# Shaping a minibinder against ArdA

The binder covered a mostly helical surface of the bacterial antirestriction protein ArdA, where aromatic and other nonpolar side chains lie among charged ones.

Target sequence: MPRSLKDDVISTAESFAANFADRGNFDFSVESLRPLDDLLDEISDFVTDDEHLDSVCSMAGCYIFEVARRNYGGEYYWAAEKEQPVLITGEPAFSISIFAFDKVRGRLANGSEDDIPFYFEGYVQAVEEGKKTGYNATIV

Starting binder, 67 residues with two helices: MTFLEFYFPKFPKIIELWKEEIEELEKEKAKNPSERIERQLKLAKKFLEMFKEMYEEYLEEIEKEKQ

Co-folded model of the target and the binder:
């Protein structure tokens, strides 16, 4: 009955995918991060204040989190200091952490240099290194 | 704490912010219609509806937990 952090992230990501289905095939594949990035580029044209940004970051960030978790595994934790979830992949053998809300915020503020598919490739490479060597990182 | 427990107190403000954004875009559309404004309105309305749905669903869950 009680809600969990994982349940909240999942339900938010699924609501995002359903509500924006006309803008891309949001099937939680890694490939779906391209239409996500295109959508964020369009949103960045008119969302400039922090409160609108926060709302977009949480919605799109949950989608990115679920792409990562569904394809590479991991567990969610609440990062109280940052007031957002963190996904940690690889435990206990290794630990690769991402803060998807922060990454969406950077994409919206900084533009295509913080391209979501490119960021996600860095996460995938870190997970693969973790499997091979036990490498640990927070992907920023 | 869960993500929605953190955000639940903020939802009324978020909903009002998206309503205000839609109002401003409608005013701009009336003055300077464009495909860009139409796309921005569609996006803003989607965000508003998404937050309203999430807020109503969370309110229903709180009410059921009281029973």
């Amino acid at each position: 009955m009680p809600r969990s952090l994982k349940d909240d992230v999942i339900s938010t990501a699924e609501s995002f995918a359903a509500n924006f289905a006309d803008r891309g095939n949001f099937d939680f594949s890694v490939e779906s991060l391209r239409p996500l990035d295109d959508l964020l580029d369009e949103i960045s044209d008119f969302v400039t204040d922090d409160e609108h940004l926060d709302s977009v970051c949480s919605m799109a960030g949950c989608y990115i989190f679920e792409v990562a978790r569904r394809n590479y595994g991991g567990e969610y934790y609440w990062a109280a200091e940052k007031e957002q979830p963190v996904l940690i992949t690889g435990e206990p053998a290794f630990s690769i952490s991402i803060f998807a809300f922060d990454k969406v915020r950077g994409r919206l503020a900084n533009g295509s240099e913080d391209d979501i598919p490119f960021y996600f490739e860095g996460y995938v490479q870190a997970v693969e290194e973790g499997k091979k060597t036990g490498y640990n990182a927070t992907i920023v | 704490m869960t993500f929605l427990e953190f955000y639940f107190p903020k939802f009324p403000k978020i909903i009002e912010l998206w309503k205000e954004e839609i109002e401003e875009l409608e005013k701009e559309k009336a003055k300077n219609p464009s495909e860009r404004i139409e796309r921005q309105l569609k996006l803003a309305k989607k965000f508003l509806e998404m937050f309203k749905e999430m807020y109503e669903e969370y309110l229903e869950e709180i009410e059921k937990e009281k029973q």

All structures and binding changes here are a computer model's predictions, not observations. Each round made swaps in the working design, the best binder so far. Swapped residues always belong to the binder, and the partners they touch belong to the target.

## Along both binder helices

The first round put alanine in place of Leu17, histidine in place of Leu25 and phenylalanine in place of Leu43. Leu17 had touched Glu51 and His52, Leu25 had no steady partner, and Leu43 lay against Phe20, Arg23, Leu39, Glu42 and Phe46. Predicted affinity stayed about level, leaving the working design unchanged. Phe43 added the target's Ile43 while Ala17 lost His52, so gain and loss may have cancelled.

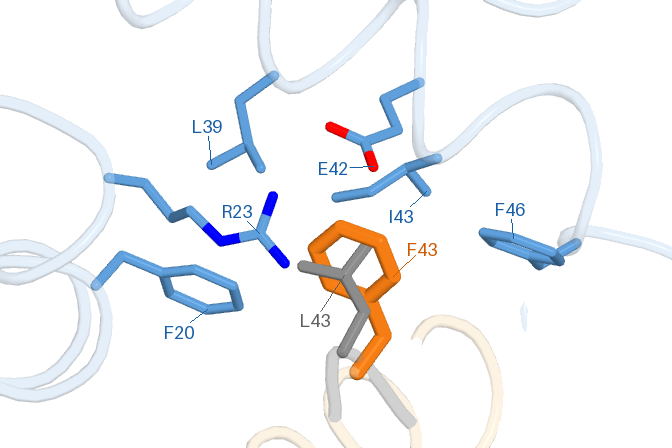
Phenylalanine in place of Leu43 near the target's Phe20, Leu39 and Phe46, with the old side chain gray, the new orange and the target's residues blue. Dashes in these pictures mark polar contacts in a single prediction; the discussion ignores those that don't recur across predictions.

Next came valine in place of Phe6, serine in place of Trp18 and methionine in place of Phe47. Phe6 had touched Trp78 and Glu83; Trp18, His52, Ser55 and Val56; and Phe47, Phe20, Ile43, Val56 and Met59. Modelled binding went down, and the swaps were dropped. Val6 lost Glu83, Ser18 held only a hydrogen bond to His52, and Met47 left Val56 and Met59. Removing so much aromatic surface probably loosened the fit.

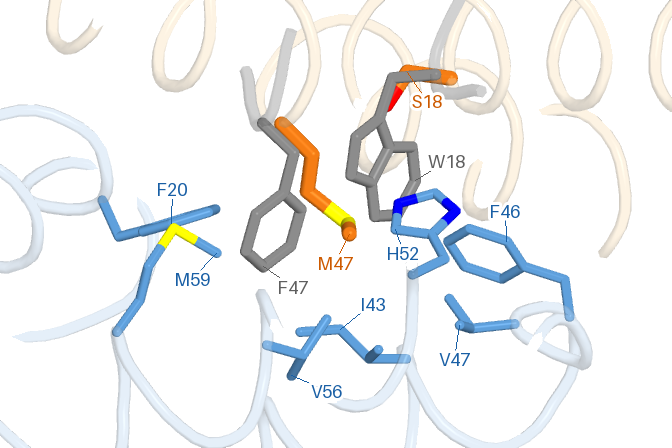
Methionine in place of Phe47 and serine in place of Trp18, with the target's Phe20, His52, Val56 and Met59.

Round three tried tyrosine in place of both Met1 and Phe3, and aspartate in place of Glu21. Met1 had rested on Trp78, Phe3 on Asp8, Thr12, Ser58, Cys62 and Phe101, and Glu21 had grazed Phe46 and His52. The set was predicted to be unfavorable and was discarded. Tyr3 hydrogen-bonded to Ser58 but lost Cys62, and Asp21 bonded to His52. The new bonds may not have repaid the cost of taking polar groups out of water.

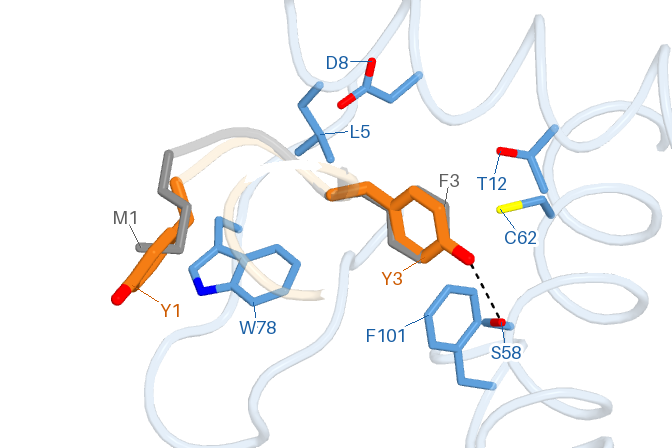
Tyrosine in place of Phe3 and Met1, with the target's Asp8, Ser58, Cys62 and Trp78.

## Around the target's Phe20

Aspartate in place of Glu21 returned, with arginine in place of Lys46 and aspartate in place of Glu61. Lys46 had touched Phe20, bonded to Asn19's backbone and formed a salt bridge with Asp22; Glu61 had paired with Arg3. Computed affinity sank below the working design's, which stood. Both salt bridges survived, although Asp61 no longer lay against Arg3, and the contacts offered no clear explanation.

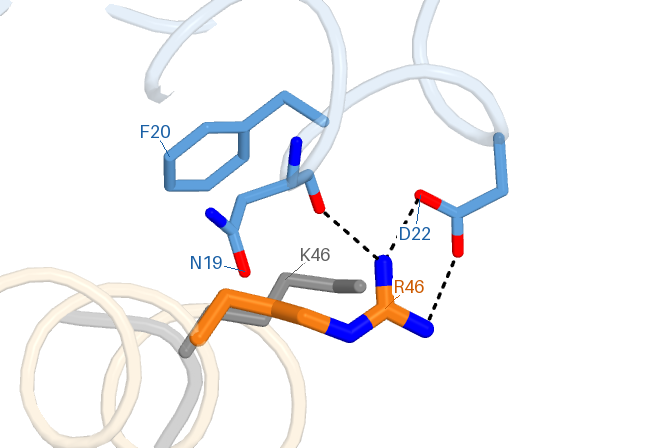
Arginine in place of Lys46, with the target's Asn19, Phe20 and Asp22.

Round five put leucine in place of Glu5, which had brushed Asp8, and arginine in place of Leu43, on the patch around Phe20. Predicted binding fell, so neither was kept. Leu5 found no partner. Arg43 paired with Asp22 and Glu42, but lost Phe46 and sat near the positive Arg23, while the binder's Lys46 lost its salt bridge. Charge seemed a poor substitute for nonpolar packing.

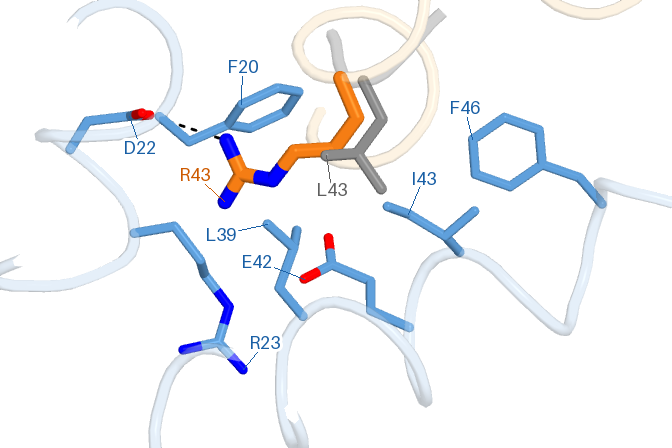
Arginine in place of Leu43, with the target's Asp22, Arg23, Glu42 and Phe46.

Aspartate in place of Lys46, Asp22's partner, came with alanine in place of Glu65, which had scarcely any contact. The model showed essentially no effect, and the working design remained. Asp46 kept Phe20 but faced Asp22 with a like charge, suggesting that the original salt bridge contributed little.

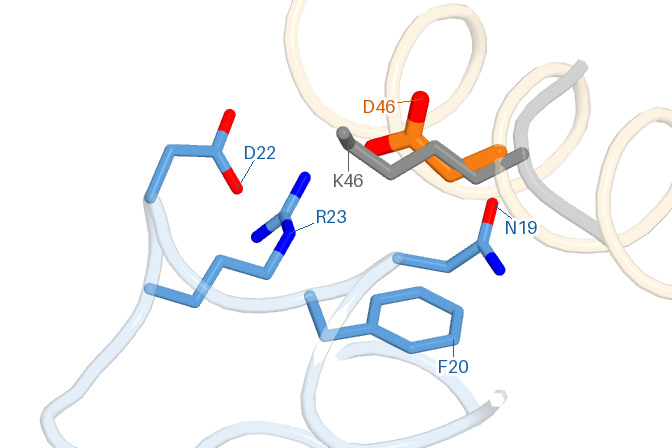
Aspartate in place of Lys46, with the target's Asn19, Phe20 and Asp22.

Round seven used methionine in place of Glu21, at the edge of Phe46 and His52, and isoleucine in place of Leu43, beside Phe20 and Arg23. Predicted affinity rose, and this became the working design. Met21 settled against Phe46, Val47 and His52, while the binder's Ile43 traded Arg23 for the target's Ile43. Better nonpolar coverage was the likely reason, though the swaps' shares could not be separated.

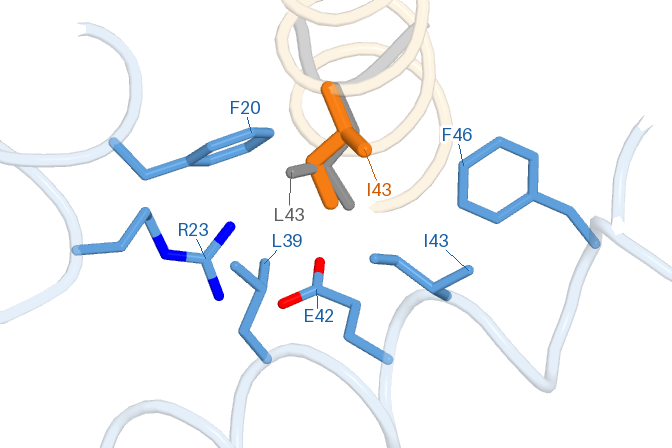
Isoleucine in place of Leu43, with the target's Phe20, Leu39, Ile43 and Phe46.

Alanine in place of Lys46 and serine in place of Glu61 altered the partners of Asp22 and Arg3. Modelled binding was about flat, and the pair was not adopted. Ala46 touched only Phe20, and Ser61 hardly reached Arg3. Both salt bridges appeared dispensable, perhaps because water competes well for such charges.

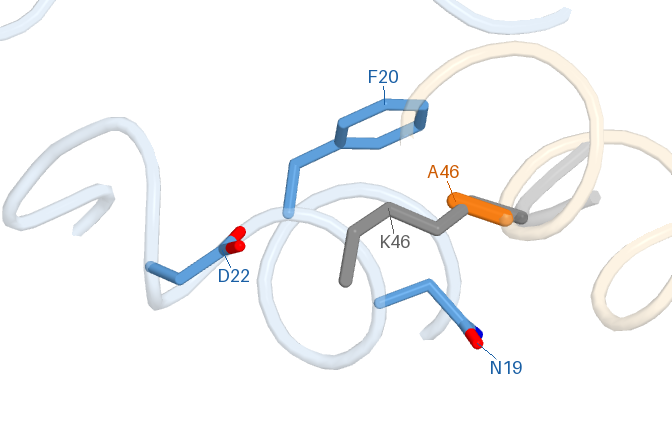
Alanine in place of Lys46, with the target's Asn19, Phe20 and Asp22.

## From the target's Glu51 and His52 to the central patch

Round nine placed histidine in place of Lys13, which by then only skimmed Glu51, and isoleucine in place of Leu17, against Glu51 and His52. The pair was predicted to be favorable and was carried forward. His13 lay against Glu51 and hydrogen-bonded to it, while Ile17 kept leucine's partners. The new bond may have helped, as may isoleucine's shape.

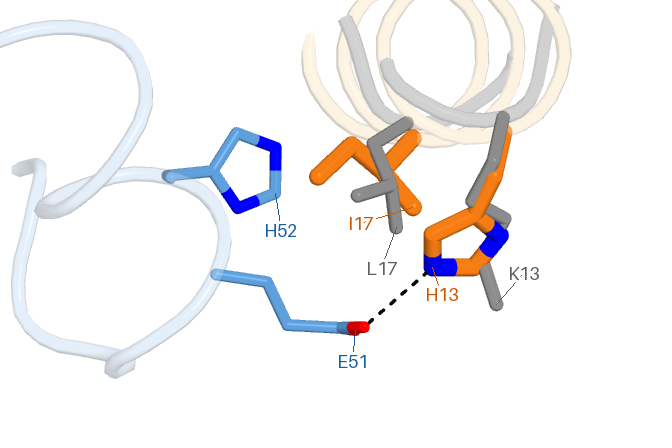
Isoleucine in place of Leu17 and histidine in place of Lys13, with the target's Glu51 and His52.

Arginine in place of Met21 and methionine in place of Phe47 changed residues that had covered Phe46, Val47 and His52, and the patch from Phe20 to Met59, respectively. Expected affinity held roughly level, and the working design stayed. Met47 retained only Phe20 and Val56, but Arg21 paired with Asp49 and bonded to His52 and Phe46's backbone, possibly compensating.

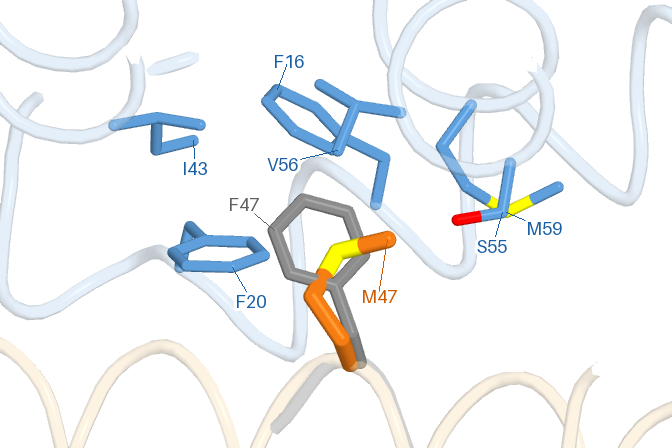
Methionine in place of Phe47, with the target's Phe20, Ile43, Val56 and Met59.

Round eleven combined tyrosine in place of Ile17, leucine in place of Phe47 and threonine in place of Met50. Ile17 had touched Glu51 and His52, while Phe47 and Met50 shared Phe20 and Met59. Predicted binding dropped sharply, and the set was discarded. Leu47 reached only Phe20, Thr50 lost Phe16 and Phe20, and the binder's His13 left Glu51. Thinner central packing probably contributed.

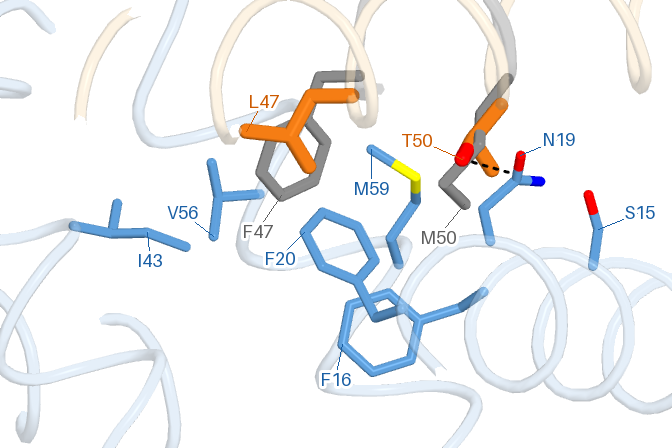
Threonine in place of Met50 and leucine in place of Phe47, with the target's Phe16, Phe20 and Met59.

Then came arginine in place of Glu5, glutamate in place of Met21 and lysine in place of Ile43. Glu5 had been peripheral, whereas the other two both covered Phe46. The prediction was strongly unfavorable, and none was kept. Arg5 made only glancing contact, and Glu21 retained just His52. Lys43 paired with Glu42 but lost Phe20 and approached Arg23. Charges had apparently spoiled useful nonpolar packing.

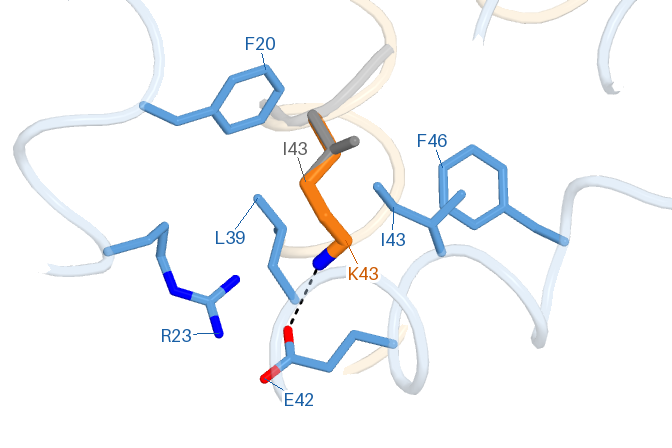
Lysine in place of Ile43, with the target's Phe20, Arg23 and Glu42.

Round thirteen put tyrosine in place of Lys46, still paired with Asp22, and phenylalanine in place of Glu53, which had brushed Ser15 and Asn19. Computed affinity fell below that of the working design, which was retained. Tyr46 hydrogen-bonded to Asp22, and Phe53 found no steady partner. Since losing the salt bridge had been tolerated, added bulk or an exposed ring seemed likelier causes.

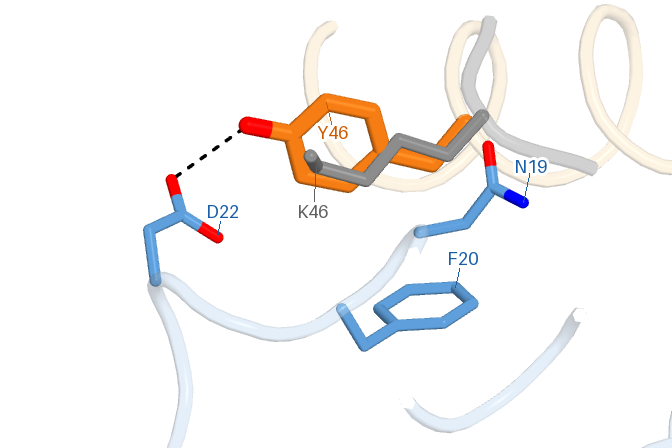
Tyrosine in place of Lys46, with the target's Asn19, Phe20 and Asp22.

Tyrosine in place of Ile17, beside Glu51, recurred with histidine in place of both Arg36 and Met50. Arg36 had paired with Asp45, and Met50 had covered Phe16, Asn19, Phe20 and Met59. Modelled binding went far down, and the swaps were dropped. His36 lost the salt bridge, His50 bonded to Ser15 but left both phenylalanines, and the binder's His13 again lost Glu51. Tyr17 and a polar residue 50 were both suspects, having never been tried apart.

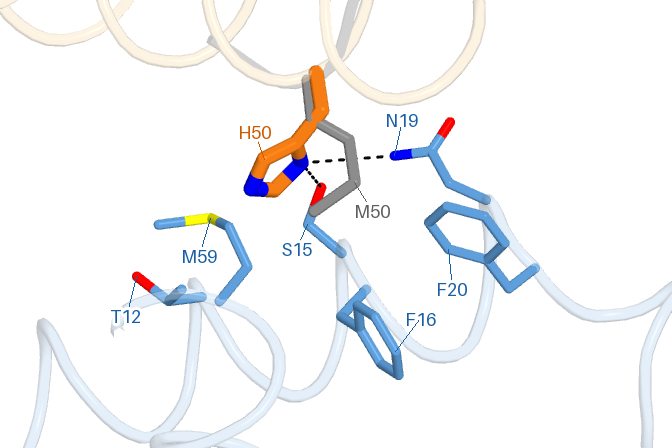
Histidine in place of Met50, with the target's Ser15, Phe16, Phe20 and Met59.

## The binder's N-terminus

Round fifteen brought leucine in place of Phe3, tyrosine in place of Leu4 and histidine in place of Phe6. Phe3's partners had included Thr12, Ser58 and Cys62; Leu4 had touched Arg3 and Asp8, and Phe6, Trp78 and Glu83. The set was computed to be favorable and became the working design. Leu3 kept Asp8 and Phe101 but shifted toward Trp78 and Pro85, while Tyr4 and His6 kept their predecessors' partners. Leucine may have seated better, or histidine may have suited the acidic Glu83.

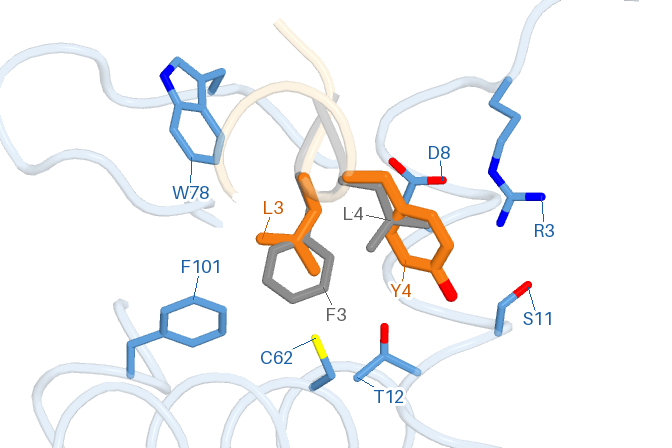
Leucine in place of Phe3 and tyrosine in place of Leu4, with the target's Arg3, Asp8, Trp78 and Phe101.

Tyrosine in place of Leu3 and isoleucine in place of His6 changed two residues that had touched Trp78. Predicted affinity sank, and the pair was set aside. Tyr3 again bonded to Ser58, losing Trp78 and Pro85, and Ile6 lost Glu83. Either loss could have mattered.

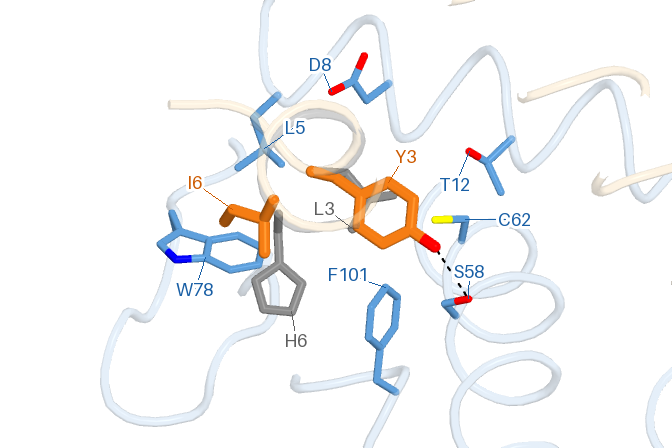
Tyrosine in place of Leu3 and isoleucine in place of His6, with the target's Asp8, Ser58 and Trp78.

Round seventeen tried tyrosine in place of Met1, on Trp78, and lysine in place of His6, on Trp78 and Glu83. Expected binding declined, so the working design stood. Both new residues touched Trp78, but Lys6 missed Glu83 despite its opposite charge, and the binder's Leu3 left Trp78. A ring at position 6 may span those partners better.

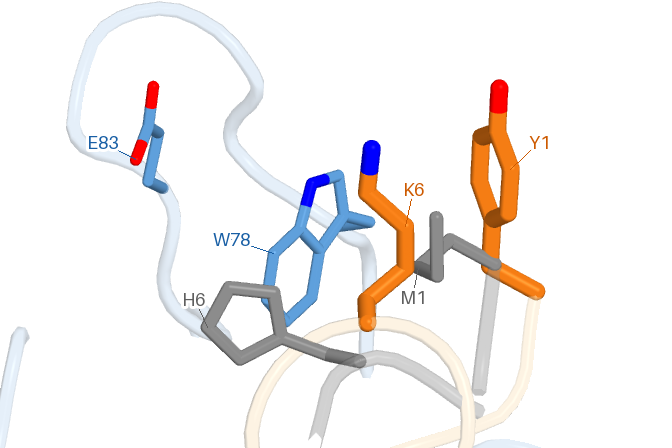
Lysine in place of His6 and tyrosine in place of Met1, with the target's Trp78 and Glu83.

## What ArdA asks of a binder

The best design, from round fifteen, carried Leu3, Tyr4, His6, His13, Ile17, Met21 and Ile43. It was predicted to bind far better than the start, with a confidently modelled interface.

Final binder: MTLYEHYFPKFPHIIEIWKEMIEELEKEKAKNPSERIERQLKIAKKFLEMFKEMYEEYLEEIEKEKQ

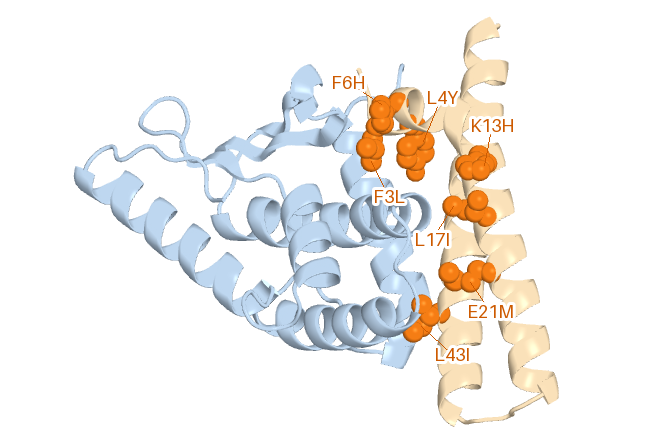
The final complex, with the target pale blue, the binder pale orange and side chains that differ from the start as orange spheres.

The predictions favored a nonpolar center, with the binder's Trp18, Met21, Ile43, Phe47 and Met50 covering the target's Phe16, Phe20, Phe46, Val56 and Met59. They also favored binder His13 and Ile17 beside the target's Glu51, and binder Leu3 with a ring at position 6 near the target's Trp78 and Glu83. The salt bridges from binder positions 46 and 61 seemed optional.

Designs fared worse in the model with positive charge at binder position 43, acids replacing residue 21, polar residues at 50, or tyrosine at 1, 3 or 17. Because swaps always came in groups, these remain inferences, but they generally favored close nonpolar packing over extra polar bonds.